# Mutating a helical minibinder against a cupin protein

The starting design is a 63-residue, two-helix minibinder directed at a cupin domain-containing protein from Actinomycetes. Every structure and binding change here is computed, not measured.

Target sequence: MGIRRVVTGHDSTGKAIVVSDGEVPPGGRGPDSIWGADGPLTFPDAGGRPEFAGPLIPQPGGFHIIRIVFPPHFNPDDWADTTDPVRAAASAREQMAASVALVDDPNPPGTYGAPAGFTGLHATASMDCMMQVSGESVCVLEDAEIRLRPGDWLVLNGVVHAWRNDGDEDAALIGVVIGAEHKGAPRRG

Starting design: NKIKERIEMLMDIISTLYYLKALFKKMKKEAGGTDKILSEIIEIIKRLIKYFKKEFKKAMRKL

Predicted structure:
Amino acid sequence: MGIRRVVTGHDSTGKAIVVSDGEVPPGGRGPDSIWGADGPLTFPDAGGRPEFAGPLIPQPGGFHIIRIVFPPHFNPDDWADTTDPVRAAASAREQMAASVALVDDPNPPGTYGAPAGFTGLHATASMDCMMQVSGESVCVLEDAEIRLRPGDWLVLNGVVHAWRNDGDEDAALIGVVIGAEHKGAPRRG
Amino acid sequence: NKIKERIEMLMDIISTLYYLKALFKKMKKEAGGTDKILSEIIEIIKRLIKYFKKEFKKAMRKL
């Protein structure tokens, strides 16, 4: 199902107009990218920008509106099922190392800690304002699990988390990812 | 420093367990898929992975 996107702007006389009305291109392997800016906004804005082609996590003050779908029974803790021992060990180590790097190192602006492929715990240099649209998702924190039902909102303030879908249907979320300065994980005691 | 050393040790253990799980799954497949001893070994390894993943998450909370 396509996502209709209507973008407004102004003509040469300053009159409010519809600049575009079409479908958002599909995200391929990643989230659908609905709209965004890679930094703070300034008005006037003509609304005629090309598709947002920046990174998933924008620069501080930027934003990225995304749609994410987790398929039925999505569980990143079941790292790839393989009979190649070297690949299995490497994949497990890579995921754990990514989790450690996200906690221990500062995330530069516009970065994210989710490695391509198999994703467990991750953190981003962003505030993520997410809403469950359909299905149910579980957001897994270090000491808590948060089940989201349609209409529920979740605000992720650069925290380490993972996603899971325990259900038999797709779990869809819409969110606004707001880029932030990230100076490292809070001190752990 | 001790928490980082514990995390590195846990990563080594878990990586090795994933290596062994894949190895025994490969051996079971080559043996026709029905070997009961290999099935029991794989299940033991799965339980060990679950245990050490919990220890890894505990250690991460202290990092």

On the binder's first helix, M11, I14, Y18, Y19, A22, L23 and K26 lie along the target from T83 to A97. Binder E8 and D12 form salt bridges with target R93, and binder K25 with target D81. At the binder's far end, F56, M60 and L63 cover target M96, V100 and V103, while R61 pairs with target D143.

Each step mutates the reference, the best design so far. Mutations always name binder residues.

## K4→E + Y19→L

Q: Is K4→E + Y19→L predicted to weaken or strengthen association with the target?

A: Neither, so the reference stays. Position 4 has no stable contact with either charge. Leucine 19 keeps tyrosine's packing against target P85 and A89 but loses V86, suggesting a smaller hydrophobic side chain can serve here.

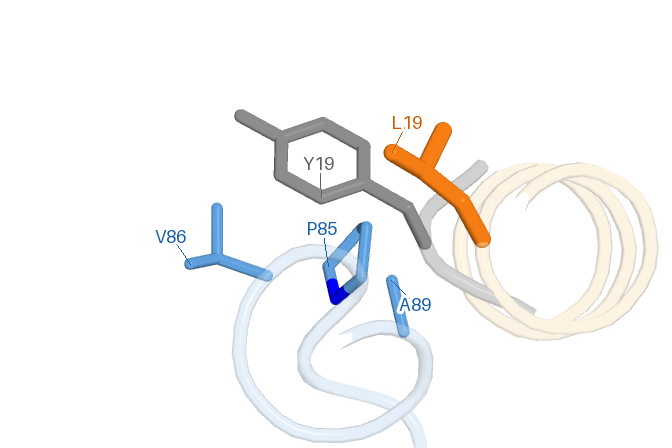
Y19→L beside target P85, V86 and A89, with the old side chain gray, the new orange and target residues blue. Dashes in these pictures mark polar contacts in a single prediction; a bond that most other predictions lack is treated as absent in the text.

## S15→Y + Y18→I + K25→R

Q: Does S15→Y + Y18→I + K25→R reduce predicted affinity?

A: Yes, it seems to fall sharply, and no reliable pose emerges. Tyrosine may crowd the spot where serine grazes target A89, R93 and M96, while isoleucine removes the ring lying on target A92.

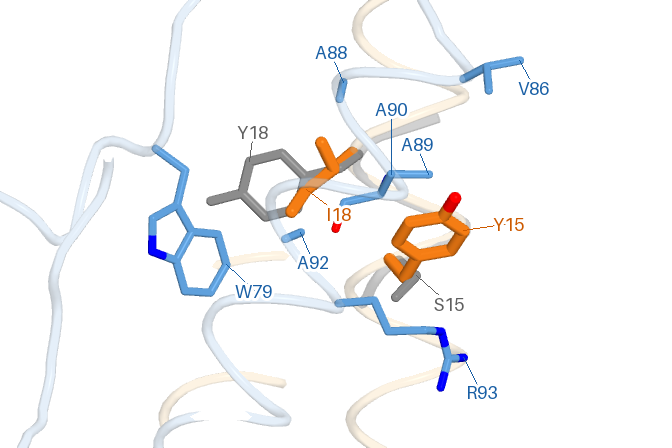
S15→Y and Y18→I on the earlier pose, near target A89, A92 and R93.

## M11→Y + Y19→M + L23→V

Q: Is M11→Y + Y19→M + L23→V modelled as a poorer binder than the reference?

A: Yes, much poorer, with uncertain placement. Flexible M11 fits against target R93, M96 and A97, where a rigid ring may not. The other mutations both disturb the cover over target P85.

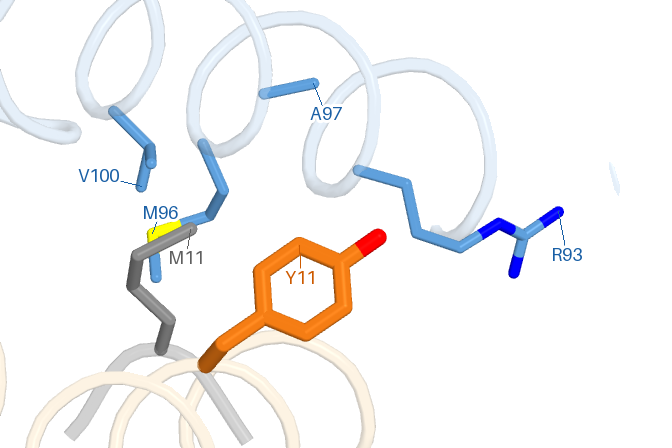
M11→Y beside target R93, M96 and A97.

## Y18→Q + Y19→K + R61→V

Q: Plainly, does Y18→Q + Y19→K + R61→V help or harm predicted binding?

A: It harms it greatly, leaving no trustworthy pose. Polar side chains probably suit the target's nonpolar P85, V86, A89 and A92 poorly, and valine cannot keep the salt bridge to target D143.

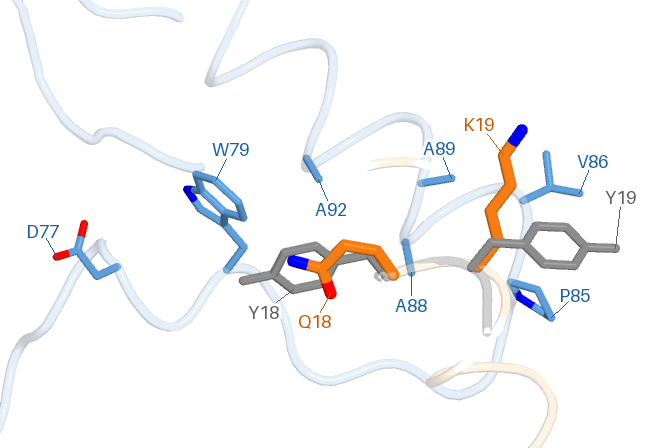
Y18→Q and Y19→K on the earlier pose, near target P85, V86 and A92.

## I14→K + R61→H

Q: Should we expect I14→K + R61→H to weaken or strengthen association?

A: Weaken it greatly, and the binder's position becomes unclear. Lysine puts a charge where isoleucine meets the target's hydrophobic M96. Histidine, short and mostly neutral, is probably a poor partner for target D143.

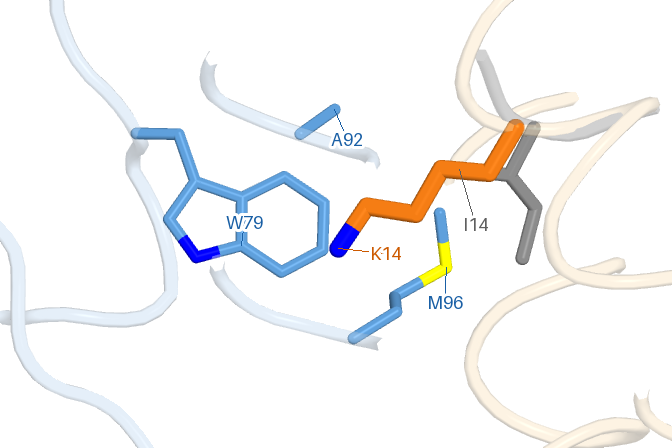
I14→K on the earlier pose, near target W79, A92 and M96.

## Y19→F + A22→H + F56→Y

Q: Does Y19→F + A22→H + F56→Y lower computed affinity?

A: Yes, it seems to decrease, with no dependable pose. Histidine may be too bulky where alanine nestles against target T83 and P85, and tyrosine 56 brings a hydroxyl toward nonpolar target M96 and V100.

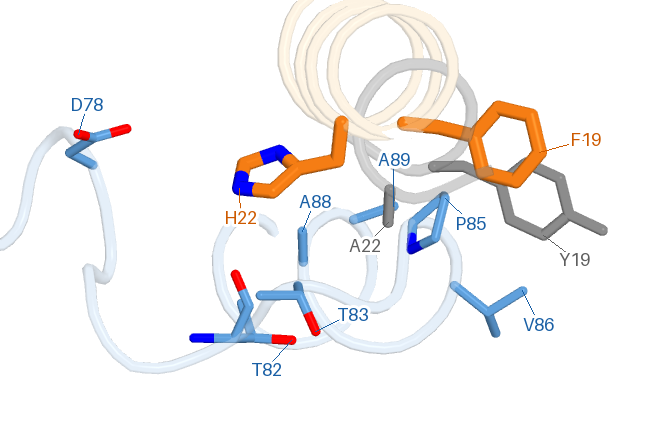
A22→H and Y19→F beside target T83, P85 and V86.

## M11→F + Y18→F + F56→L

Q: Is M11→F + Y18→F + F56→L a poorer binder in the model?

A: Yes, poorer, and its docking is uncertain. All three side chains remain hydrophobic, so shape around target A92 and M96, or the lost hydroxyl of Y18, may matter.

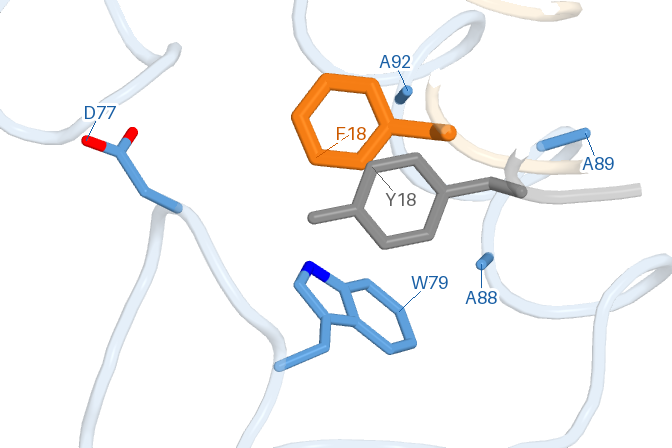
Y18→F beside target W79, A88 and A92.

## K4→S + S15→Q + F56→V

Q: Is K4→S + S15→Q + F56→V expected to help or harm binding?

A: Harm it badly, with no convincing pose. Valine probably cannot cover target M96 and V100 as phenylalanine does, and glutamine adds bulk near target A89. The original K4 has no lasting contact to lose.

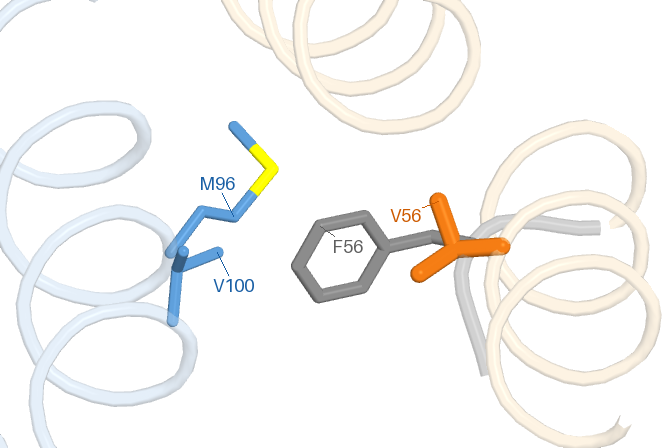
F56→V on the earlier pose, near target M96 and V100.

## K26→R + K57→I + K58→E

Q: Does K26→R + K57→I + K58→E weaken or strengthen modelled association?

A: It strengthens it, and becomes the reference. Two lysines without stable contacts give way to interface residues: I57 packs against target Y112 and L121, and E58 forms a salt bridge with target R188, despite the like charge of target E142 nearby. R26 keeps the contact with target T83. The gain probably comes from the second helix, though no mutation is isolated.

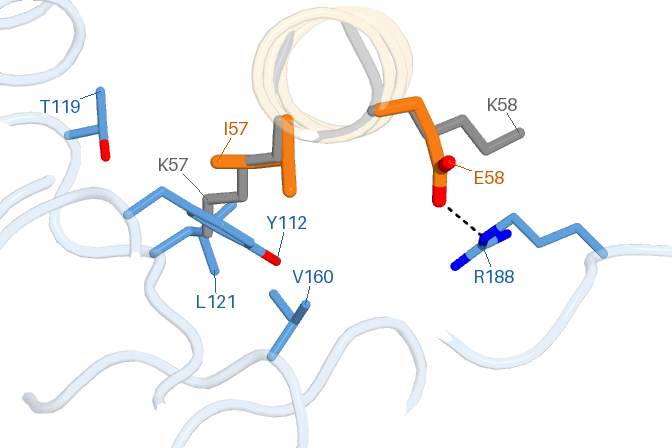
K57→I and K58→E near target Y112, L121 and R188, with the old binder laid onto the new pose.

## L38→Y + K54→Y

Q: Does L38→Y + K54→Y reduce predicted affinity?

A: No, it seems to rise greatly, and both mutations carry forward. Position 54 trades a salt bridge with target D143 for packing against target L121, E142, V160 and R188, plus a hydrogen bond to the E142 backbone. Binder K50 takes over the D143 bridge. Position 38 stays off the interface, making Y54 the likelier cause.

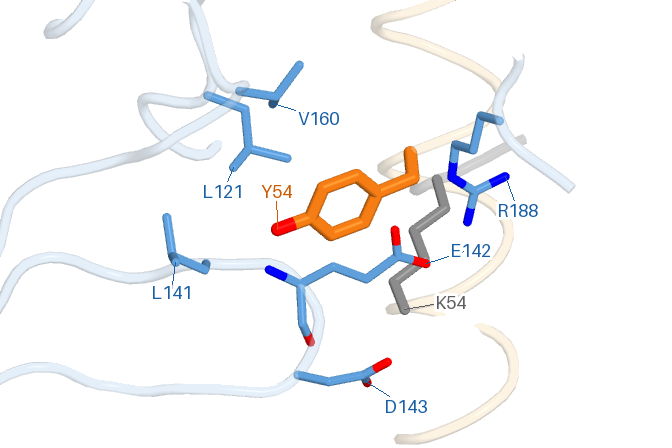
K54→Y beside target L121, E142, D143 and V160.

## Y54→K + I57→K + E58→K

Q: Is Y54→K + I57→K + E58→K predicted to bind more poorly than the reference?

A: Yes, far more poorly. With the original lysines back, positions 54 and 58 lose their hold, K57 only brushes target L121, and binder K50 lets go of target E142 and D143. Together these positions appear to anchor the second helix.

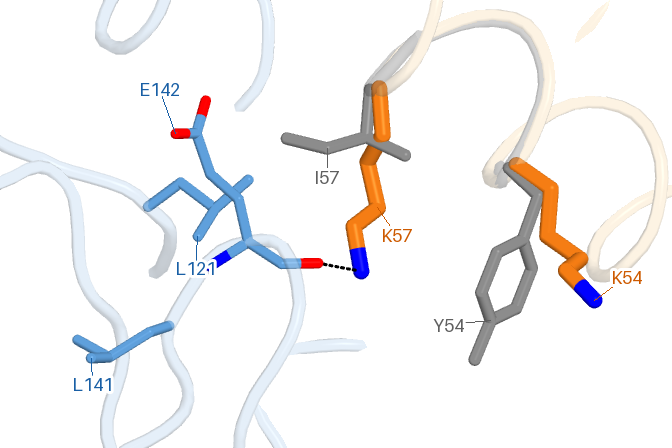
Y54→K and I57→K near target L121, L141 and E142, with the old binder laid onto the new pose.

## K21→L + M60→L

Q: Does K21→L + M60→L help or harm computed binding?

A: It helps, giving a new reference. Methionine 60 rests on target S99, whereas branched leucine also engages V100, perhaps seating the helix more snugly. Binder F56 gains target S99 and K53 gains target L121. Position 21 makes no steady contact either way.

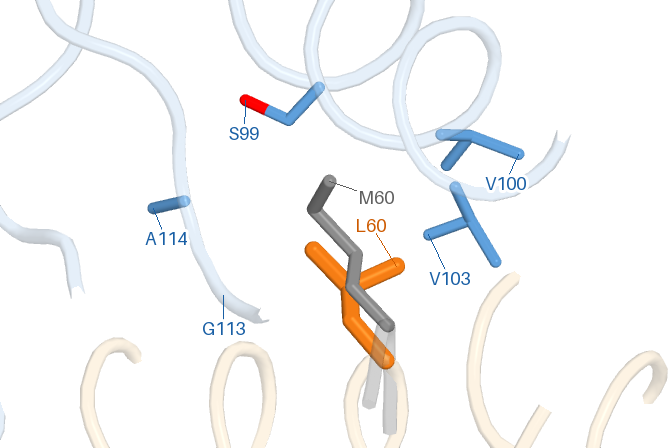
M60→L beside target S99, V100 and V103.

## Y18→I + K53→I

Q: Is Y18→I + K53→I expected to weaken or strengthen association?

A: Weaken it greatly. Y18 now spans target W79, A80, A88, A92 and F118, and isoleucine misses W79 and A80. Position 53 trades target T119 for F118, which binder F56 loses. The shorter reach at 18 is a plausible cause.

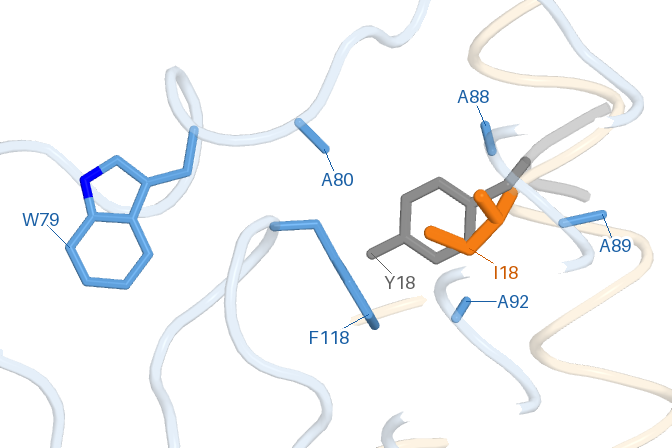
Y18→I beside target W79, A80, A92 and F118.

## Y54→L + I57→V

Q: Does Y54→L + I57→V reduce modelled affinity?

A: Yes, it seems to drop steeply. Leucine still touches target L121 and E142 but cannot make tyrosine's hydrogen bond to the E142 backbone. Valine leaves target L121 and V160 for Y112. Hydrophobicity alone appears insufficient here.

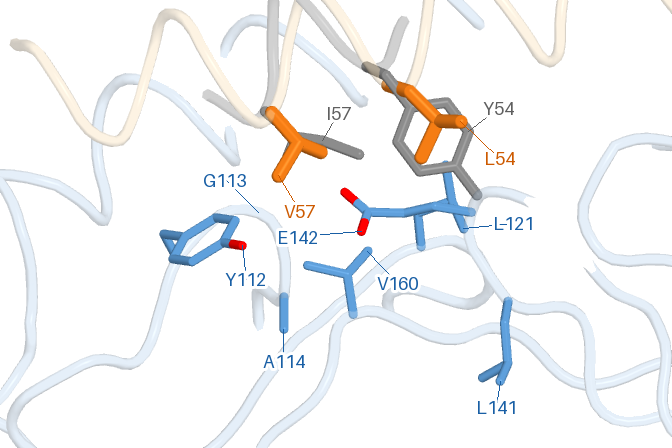
Y54→L and I57→V beside target Y112, L121, E142 and V160.

## S15→T + I44→T

Q: Is S15→T + I44→T a poorer predicted binder?

A: No, about equivalent, and the reference stays. Threonine 15 adds a methyl group and packs against target A89 without evident benefit. Position 44 remains outside the interface.

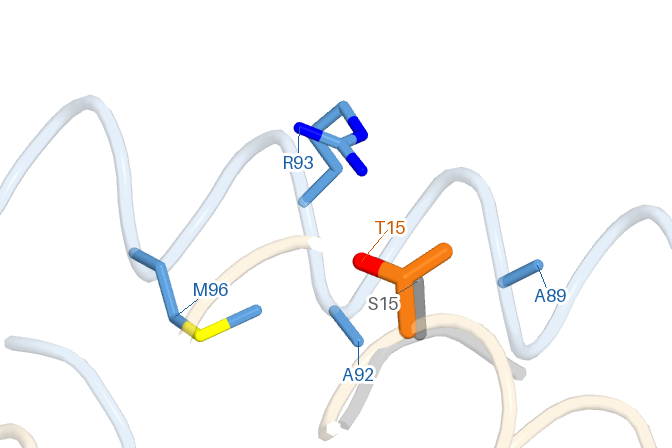
S15→T beside target A89, A92, R93 and M96.

## Y18→N + R61→K

Q: Does Y18→N + R61→K help or harm predicted binding?

A: It harms it greatly. Small, polar asparagine keeps target A88 and A92 but gives up W79, A80 and F118. K61 still meets target Y112 but sits near the like-charged R188. Either change could contribute.

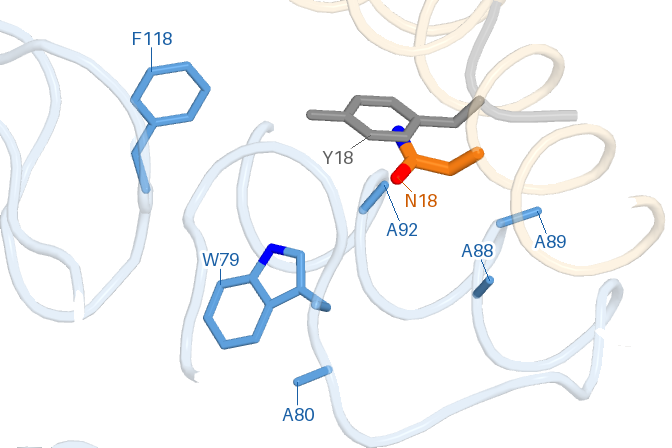
Y18→N beside target W79, A80, A92 and F118.

## S15→D + Y54→E + L63→A

Q: Does S15→D + Y54→E + L63→A weaken or strengthen computed association?

A: It weakens it greatly, even though D15 gains a salt bridge with target R93. Glutamate 54 loses all of tyrosine's contacts, perhaps repelled by target E142 and D143, and alanine 63 hardly reaches target V103.

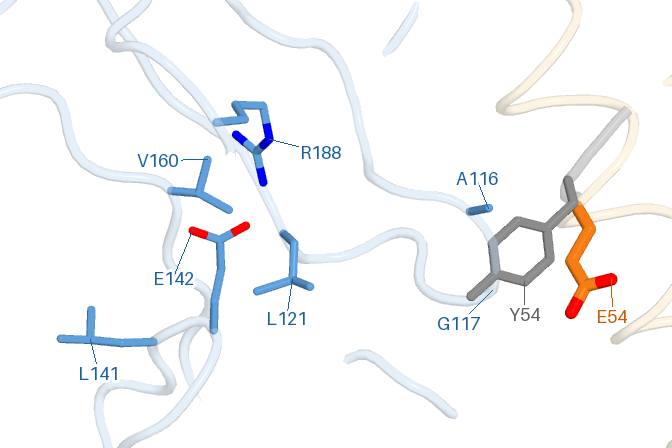
Y54→E beside target L121, E142 and V160.

## What this target wants

The best design carries K21→L + K26→R + L38→Y + K54→Y + K57→I + K58→E + M60→L. It is predicted to bind far better than the start, with a confidently modelled interface.

Final design: NKIKERIEMLMDIISTLYYLLALFKRMKKEAGGTDKIYSEIIEIIKRLIKYFKYEFIEALRKL

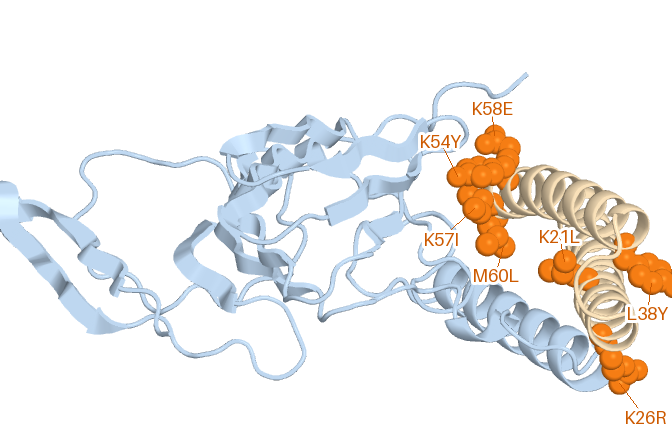
The final complex, target pale blue and binder pale orange, with side chains that differ from the start as orange spheres.

On the first helix, the predictions favor Y18 reaching target W79 and F118, hydrophobic M11 and I14 against target M96, and D12 paired with target R93. Small residues seem to suit 15 and 22, while 19 tolerates tyrosine or leucine.

On the second helix, they favor Y54 for both packing and its hydrogen bond to the target E142 backbone, I57 against target L121 and V160, and F56 and L60 over target S99 and V100. Complementary charges surround this patch, with binder K50 by target D143 and binder E55 and E58 by target R188.

The predictions argue against replacing Y18, Y54 or F56, shrinking I57, enlarging 15 beyond threonine, and putting charges on the hydrophobic patches. Because mutations always come in groups, each single-position preference remains an inference.